Researcher: The target is tripartite motif-containing protein 2-like from Branchiostoma, and the binder is an 89-residue minibinder.

Target sequence: MADKRGKNSDGKKNTEKEETIEMVRFGGRGSRKTEFRRPTGVAVSQASEIFIADCSNERIMVCDTRGKVVRMFNTAVKGIFKAKLFKPHDVTVDKDGNLWVVGTIIVNEKKLLYDNLLVQFSTEGRFLTKLDLPLTGVTSGVAVRPCIFPPDPPAPKATSSSKKKSSTSEEKEEKVAVYPANPLEIVFTDQRSRMVERKGYSESCVNVITPDGEPVKVVGPRNTRKPTGVAVNQKGDLYVTDSWLHCVHVFMEGREVTKKYKKFGRFGSGDGQLDSPHGICLDLKGNVIVVDRGNWRVSVFDSEGKFVRHIMTDMPDLCAVAAGPNFLVVTCVGHCGTDTATIIPYSQ

Starting binder: GKYNRMAFEAERLLQRGEFDAFERKFIRYLEEIIDDPSVDLEDILFAVREFIGQLENDAEAALSFMENPELRRRFERVLEKLHERMANR

Predicted structure:
């Protein structure tokens, strides 16, 4: 304990990562620096900065672990977007510390026409990249994962067939290929998607794309009805809340497992049951933390989907959740006056 | 709140395939929020877009709505009020 660290004058151990976290609730409906309007998304960086998608104020709020707003930036970028507002629905942090924000831009307000966008920012709000999502219906959840099956390198525009067979499975080129360090895939939920066509119903799914916007995969069109949030574990497995099926879908595609899909939770208010789940995140041990919105609580499941415990009981209007090393952040979104964020001590 | 519960209850009717009941409940919800000055315009726009989206993506719901002129008139009235608030902001 006191191996290489100095002690302060009160005898405490000098630990860089272990600060005492006090429960704090902050915000309130408004547009001031200390207020939110529809805080629908939240993420936590490795530096323990808290990013909140302040949807109806068209901004990202950046807070410390005491709930103090340290900076904010508008999500509409002049000259890049038409003179329309970009409403961030959700935010996630990639391995380089940059932000990926999914949301909508107004195309024609009188006709109620909106387009979906995915935008990358630095942590200071500098625009990096914009991806149009023209086949997406409604998206409310975004995450990033490492590329599990990197695509084959693009073939040169070849006029001969001599090299086009490099993708044979015997060669295992996905393992020996030199991919960019830490290639990423962006994952986002899609309700009423035009990526999936079905008779009589629009399908929902989870989309996987490259940082350049190229489609990689459409996940779960046969499983999901209303996917709301998505989280990714270290293996690249997708954990997806479904507010209509009252469960968490787990997609283990893209690796060598024999089982590619499972789910946990079912409709109800008892332990391990869910009602209209929304936000979802994972802690460092792979426990699954779910906003059980219809039951006014947050529920924790282990990595196998077994119920562990409830947190924040009797709290209406819960929306998004993210985990830091020793805390959670949970947002509330209400019609009249309950637009808040709460930082909660949390031990793995 | 009251409005989140109303929207939640309407969604349950849709989940059960009770399209007429869903549409009546959701339009009542829209009528209440459009007339409530404490509800932000953005919340109303979101709710209206959700209703339109459900009709566009569910042929049975769309048919149920098209066969109910009372509900169509009520929804049209909500849209008129919405446009008035958009013009006056």
């Amino acid at each position: 304990m006191a191996d290489k660290r100095g002690k302060n004058s009160d005898g405490k151990k000098n630990t860089e990562k272990e600060e005492t976290i006090e429960m704090v609730r902050f915000g309130g409906r408004g547009s001031r620096k200390t207020e939110f309007r529809r805080p629908t998304g939240v993420a936590v960086s490795q530096a323990s900065e808290i990013f909140i998608a302040d949807c109806s104020n068209e901004r990202i709020m950046v807070c410390d672990t005491r709930g103090k707003v340290v900076r904010m930036f508008n999500t509409a970028v002049k000259g890049i977007f038409k003179a329309k507002l970009f409403k961030p629905h959700d935010v996630t942090v990639d391995k380089d510390g940059n932000l990926w924000v999914v949301g909508t831009i107004i195309v024609n307000e009188k006709k109620l026409l909106y387009d979906n966008l995915l935008v990358q920012f630095s942590t200071e709000g500098r625009f990096l990249t914009k991806l149009d999502l023209p086949l997406t219906g409604v998206t409310s959840g975004v995450a990033v994962r490492p590329c599990i099956f990197p695509p084959d390198p693009p073939a040169p525009k070849a006029t001969s067939s001599s090299k086009k067979k490099s993708s044979t499975s015997e060669e295992k080129e996905e393992k020996v290929a030199v991919y960019p360090a830490n290639p990423l895939e962006i994952v986002f939920t899609d309700q009423r998607s035009r990526m999936v066509e079905r008779k009589g119903y629009s399908e929902s799914c989870v989309n996987v794309i490259t940082p350049d916007g190229e489609p990689v995969k459409v996940v779960g069109p046969r499983n999901t009805r209303k996917p709301t949030g998505v989280a990714v574990n270290q293996k690249g497995d997708l954990y997806v809340t479904d507010s209509w099926l009252h469960c968490v879908h787990v997609f283990m595609e893209g690796r060598e497992v024999t089982k590619k899909y499972k789910k946990f939770g079912r409709f109800g208010s008892g332990d391990g049951q869910l009602d209209s789940p929304h936000g979802i995140c994972l802690d460092l041990k792979g426990n699954v933390i779910v906003v059980d919105r219809g039951n006014w609580r947050v529920s924790v499941f282990d990595s196998e989907g077994k119920f562990v415990r409830h947190i924040m009981t009797d709290m209406p209007d819960l929306c998004a959740v993210a985990a830091g090393p020793n805390f959670l952040v949970v947002t509330c979104v209400g019609h009249c006056g309950t637009d808040t964020a709460t930082i909660i001590p949390y031990s793995q | 709140g009251k409005y989140n519960r109303m929207a939640f209850e309407a969604e349950r009717l849709l989940q059960r395939g009770e399209f007429d009941a869903f549409e009546r409940k959701f339009i009542r919800y829209l009528e209440e929020i459009i007339d409530d000055p404490s509800v932000d315009l953005e919340d109303i726009l979101f709710a209206v877009r959700e209703f339109i989206g459900q009709l566009e993506n569910d042929a049975e719901a769309a048919l149920s709505f098209m066969e109910n002129p009372e509900l169509r008139r009520r929804f049209e009235r909500v849209l008129e009020k919405l446009h008035e608030r958009m013009a006056n902001r």

What is the site like?

Modeller: It is mostly loops, mixing basic residues such as Arg29, Arg38 and Lys226 with nonpolar surfaces such as Leu112 and Trp244. All structures and outcomes here are computed predictions, untested by experiment.

Researcher: What does the replacement A59G do in the binder's fourth helix?

Modeller: Predicted binding is essentially unchanged. Neither alanine nor the more flexible glycine keeps a contact with the target, and the starting design remains the current lead.

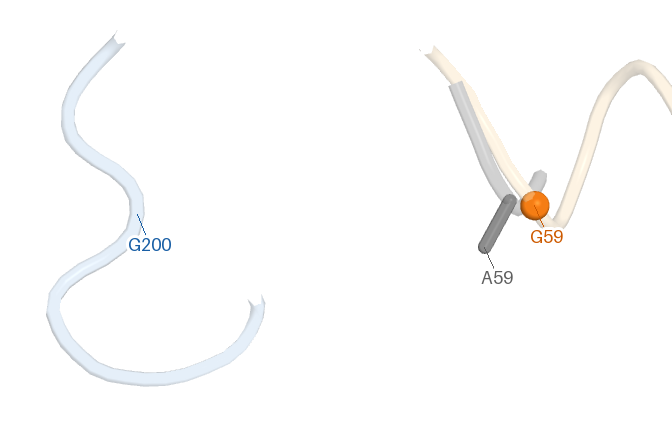
A59G, with the old side chain in gray, the new residue in orange and target Gly200 in blue. These views use one predicted model apiece and draw its polar contacts as dashes; the discussion ignores those that don't recur across predictions.

Researcher: And A59S, at the same position?

Modeller: Again, predicted binding is about the same. Serine's hydroxyl finds no lasting target partner, and binder Asn57 loses its hydrogen bond to target Ser202 at no evident cost. Alanine stays.

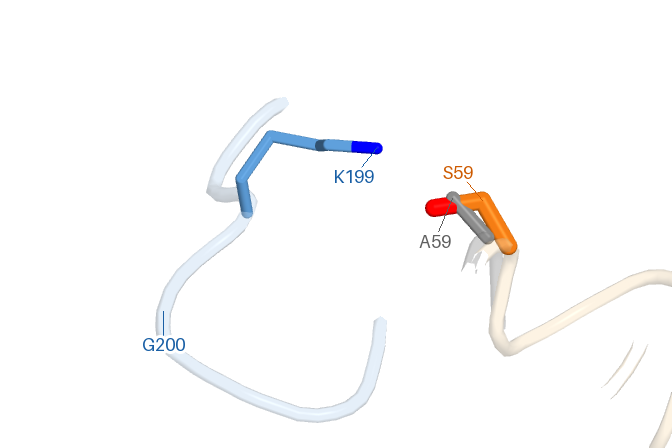
A59S with target Lys199 and Gly200.

Researcher: What about F8M+M86K, in the first and fifth helices?

Modeller: Predicted binding is improved, and both enter the current lead. Phe8 lay against target Asp275 and Ser276; the more pliable Met8 meets Ser276 and Gly294. Met86 touched target Glu109 and Lys110, while Lys86 touches only the oppositely charged Glu109. Binder Asn4 gains hydrogen bonds to target Arg293 and Val333, although binder Arg89 loses its salt bridge to Glu109. Neither replacement can be credited alone.

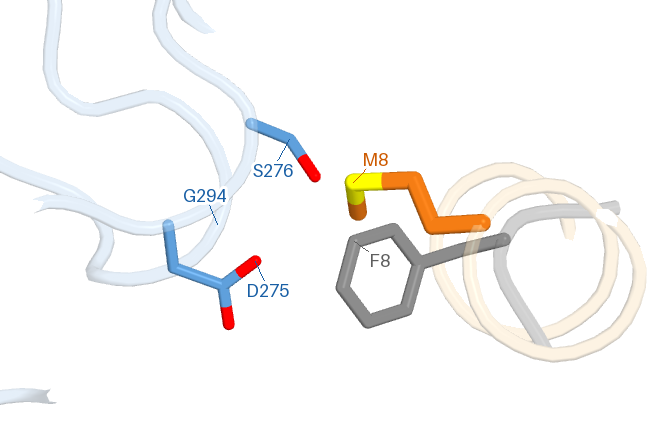
F8M with target Asp275, Ser276 and Gly294.

Researcher: How does Q54H fare in the third helix?

Modeller: This step improves predicted binding and is kept. Gln54 rested against target Trp244, whereas His54 makes a hydrogen bond with target Met195, backbone to backbone. The binder shifts, bringing its Leu14 and Phe19 against Met195. That nonpolar packing may explain the gain.

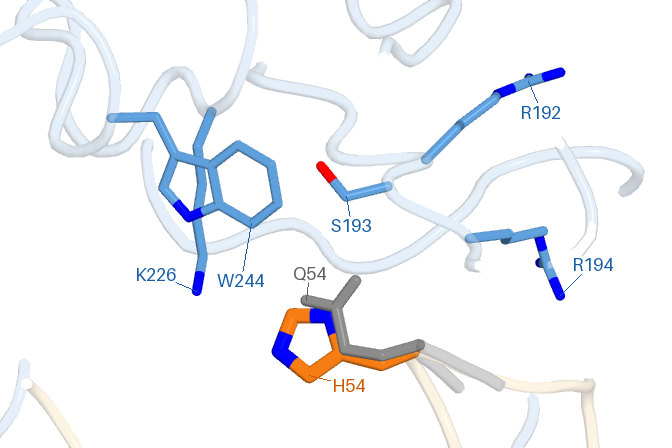
Q54H with target Ser193, Arg194 and Trp244.

Researcher: And changing that histidine, with H54F?

Modeller: Predicted binding is improved, so Phe54 joins the current lead. The backbone bond to target Met195 persists, and phenylalanine adds contact with target Ser193. Either that contact or the less polar side chain could be responsible.

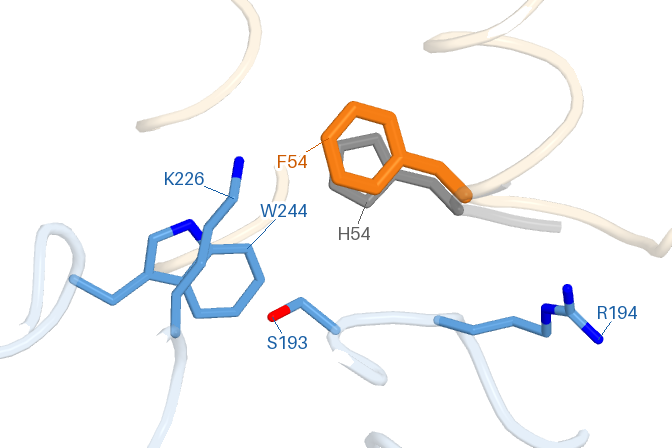
H54F with target Ser193, Arg194 and Trp244.

Researcher: What comes of N4K+I33E, in the first and second helices?

Modeller: The pair reduces predicted binding and is dropped. Asn4 hydrogen-bonded to target Asp317, His335 and the Val333 backbone. The longer lysine instead lies against Arg293 and Asp317, bonding to the backbone of Asp317 and Leu318. Ile33 had no stable target contact, and Glu33 only grazes His335. Losing asparagine's network may matter, but the two effects cannot be separated.

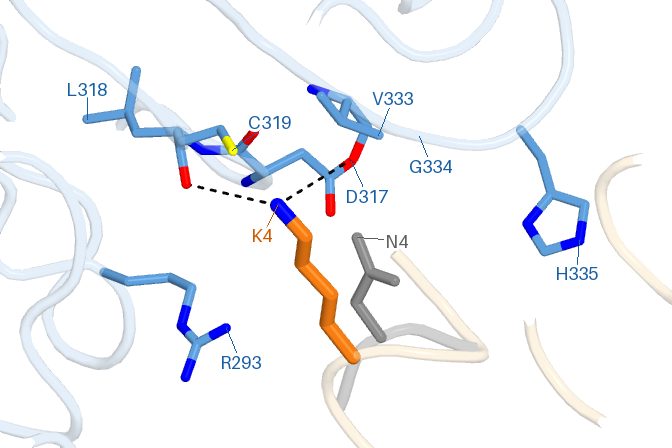
N4K with target Arg293, Asp317, Leu318, Val333 and His335.

Researcher: What does D58E do, in the loop after the third helix?

Modeller: Predicted binding is reduced, so Asp58 stays. Both acids touch target Lys111 and Leu113, but binder Gln15 and Gly17 lose backbone hydrogen bonds to target Tyr201. The extra methylene may disturb the fit at a distance.

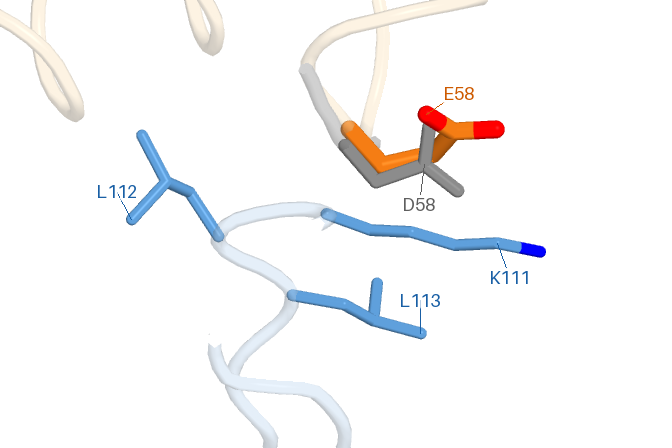
D58E with target Lys111, Leu112 and Leu113.

Researcher: How about F46D, in the third helix?

Modeller: It reduces predicted binding and is set aside. Phe46 leans on target Arg38; aspartate keeps that contact and adds a salt bridge. However, other contacts go, including binder Leu45 against target Leu112. An ion pair, costly to strip of water, may not replace an aromatic face against arginine.

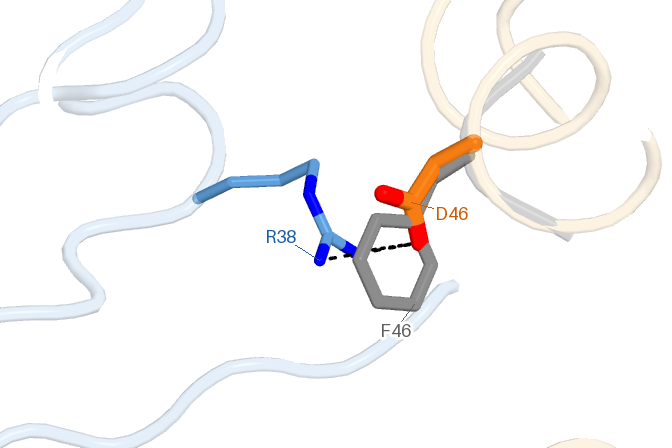
F46D with target Arg38.

Researcher: And K86F, in the fifth helix?

Modeller: Predicted binding is greatly reduced, and Lys86 stays. In the current lead it forms a salt bridge with target Glu109, which phenylalanine merely touches. The binder shifts, and its Leu14 loses contact with target Met195 and a backbone bond to Tyr201. A bulky ring may fit poorly beside this charged patch.

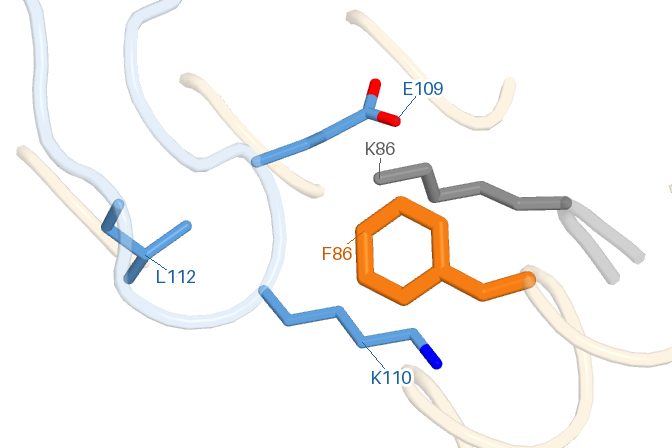
K86F with target Glu109, Lys110 and Leu112.

Researcher: What happens with I52L, in the third helix?

Modeller: Predicted binding is reduced, so isoleucine is retained. Both isomers meet target Leu112, which leaves the result unexplained locally. Elsewhere, binder Asp40 stops packing against target Arg29, and binder Glu56 loses a backbone hydrogen bond to target Arg194.

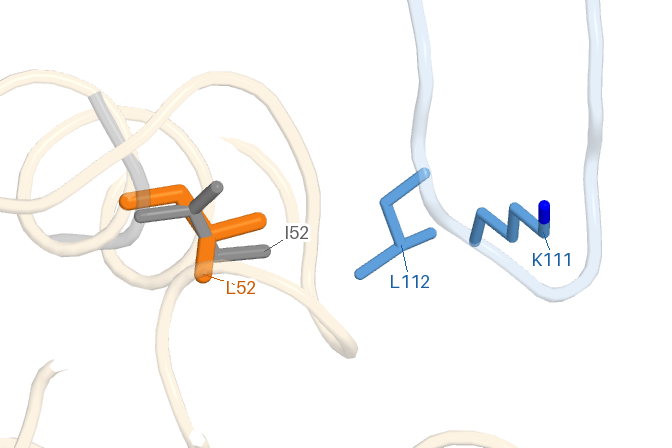
I52L with target Lys111 and Leu112.

Researcher: What about F54A, in the same helix?

Modeller: This step leaves predicted binding about unchanged, and the current lead keeps Phe54. Alanine gives up target Ser193 but preserves the backbone bond to Met195. The ring therefore seems dispensable, and phenylalanine's advantage over histidine may reflect lower polarity.

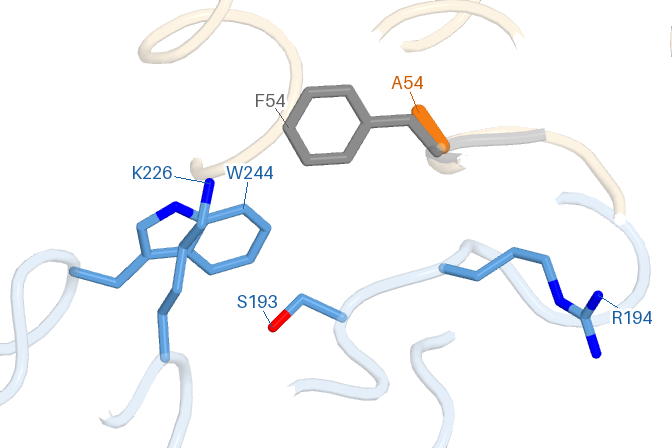
F54A with target Ser193, Arg194 and Trp244.

Researcher: How does L14Q+Y29Q fare, in the first and second helices?

Modeller: Predicted binding is sharply reduced, and neither is kept. Leu14 nestled among target Met195, Tyr201 and Trp244, while Tyr29 only brushed His335. The variant cannot be placed reliably, so its contacts are unknown. A polar amide in that nonpolar cluster is a plausible cause, but Y29Q could contribute.

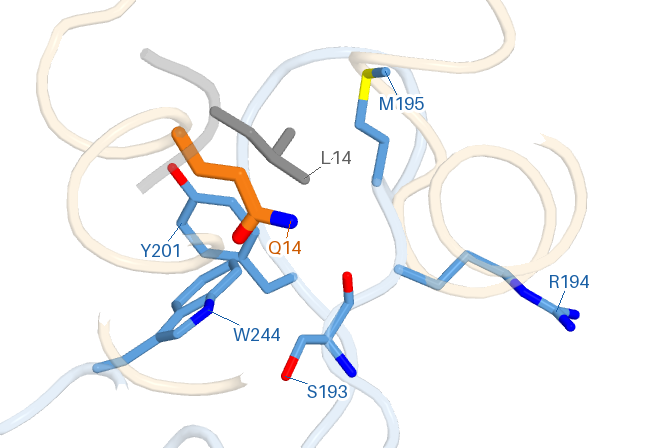
L14Q, overlaid on the earlier design's pose, with target Met195, Tyr201 and Trp244.

Researcher: And R16I+F46W, in the first and third helices?

Modeller: There is little change in predicted binding, so the current lead stands. Arginine and isoleucine alike only skim target Tyr201. Trp46 keeps phenylalanine's contact with target Arg38 and also reaches Cys55 and His89, suggesting room for a larger ring.

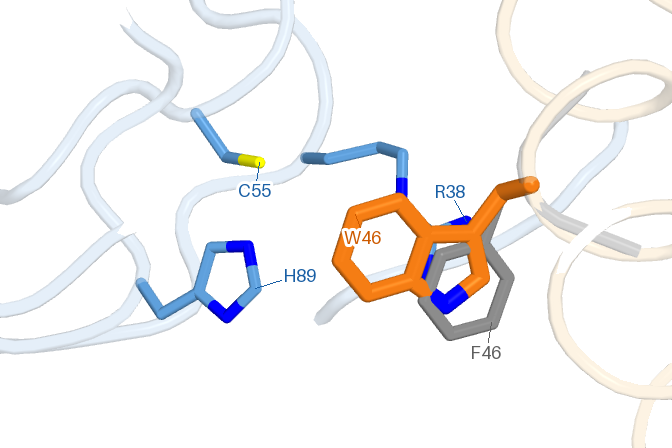
F46W with target Arg38, Cys55 and His89.

Researcher: What does G17D do, in the loop after the first helix?

Modeller: It reduces predicted binding, and glycine stays. Aspartate trades glycine's backbone hydrogen bond to target Tyr201 for a salt bridge with Arg194, while binder Leu14 loses its hold on target Met195 and Tyr201. Glycine may permit a turn that seats this region.

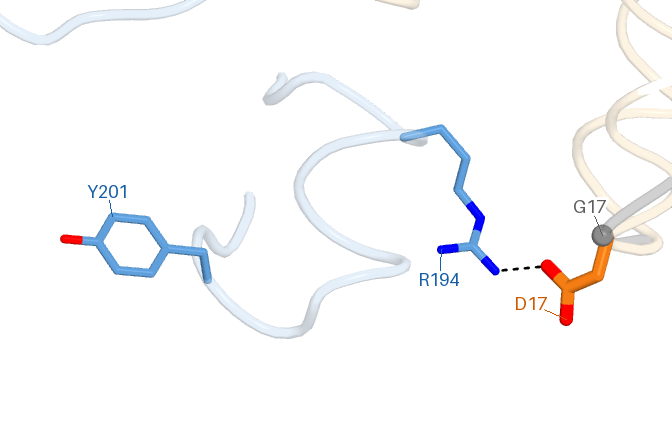
G17D with target Arg194 and Tyr201.

Researcher: How about L79F, in the fifth helix?

Modeller: Predicted binding is greatly reduced, so Leu79 remains. Leucine hardly reaches target Leu112, whereas phenylalanine presses against it. The binder shifts, and its Leu14 again parts from target Met195 and Tyr201. The added bulk may lever that patch away.

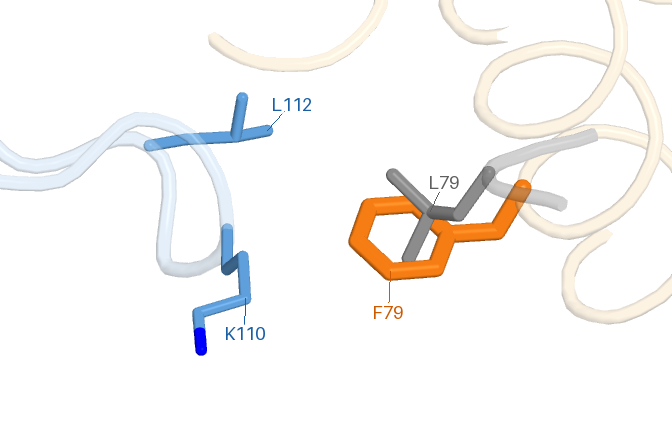
L79F with target Lys110 and Leu112.

Researcher: And K86N, further along that helix?

Modeller: Predicted binding is roughly unchanged, and the replacement is not adopted. Asparagine loses the salt bridge to target Glu109 and holds no other target contact. The bridge thus appears optional, and K86F more likely suffers from its ring than from lost charge.

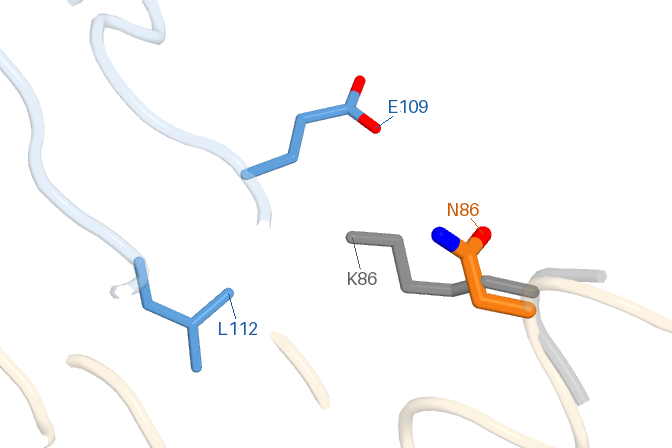
K86N with target Glu109 and Leu112.

Researcher: Which design is best overall?

Modeller: The one carrying F8M+Q54F+M86K, whose predicted binding is greatly improved over the start, with a confidently modelled interface.

Its sequence: GKYNRMAMEAERLLQRGEFDAFERKFIRYLEEIIDDPSVDLEDILFAVREFIGFLENDAEAALSFMENPELRRRFERVLEKLHERKANR

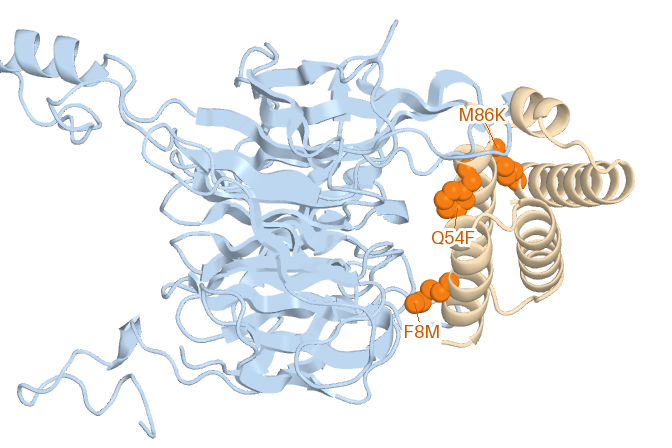
The final complex, with the target pale blue, the binder pale orange and the side chains changed by F8M+Q54F+M86K as orange spheres.

Researcher: What does this target want from a binder?

Modeller: The predictions favor nonpolar packing around target Met195, Tyr201 and Trp244, supplied by binder Leu14 and Phe19, with backbone hydrogen bonds from binder positions 14, 15, 17 and 54. On the binder, they favor glycine at 17, phenylalanine or alanine at 54, an aromatic at 46, isoleucine at 52, aspartate at 58 and, less certainly, asparagine at 4. Position 86 accepts lysine or asparagine.

Binder Glu11, Asp20, Asp40 and Asp43 pair with the target's basic residues, although no step tests them. The predictions disfavor phenylalanine at binder positions 79 and 86, and aspartate at 17 or 46, where a new salt bridge comes at the expense of existing packing and backbone bonds.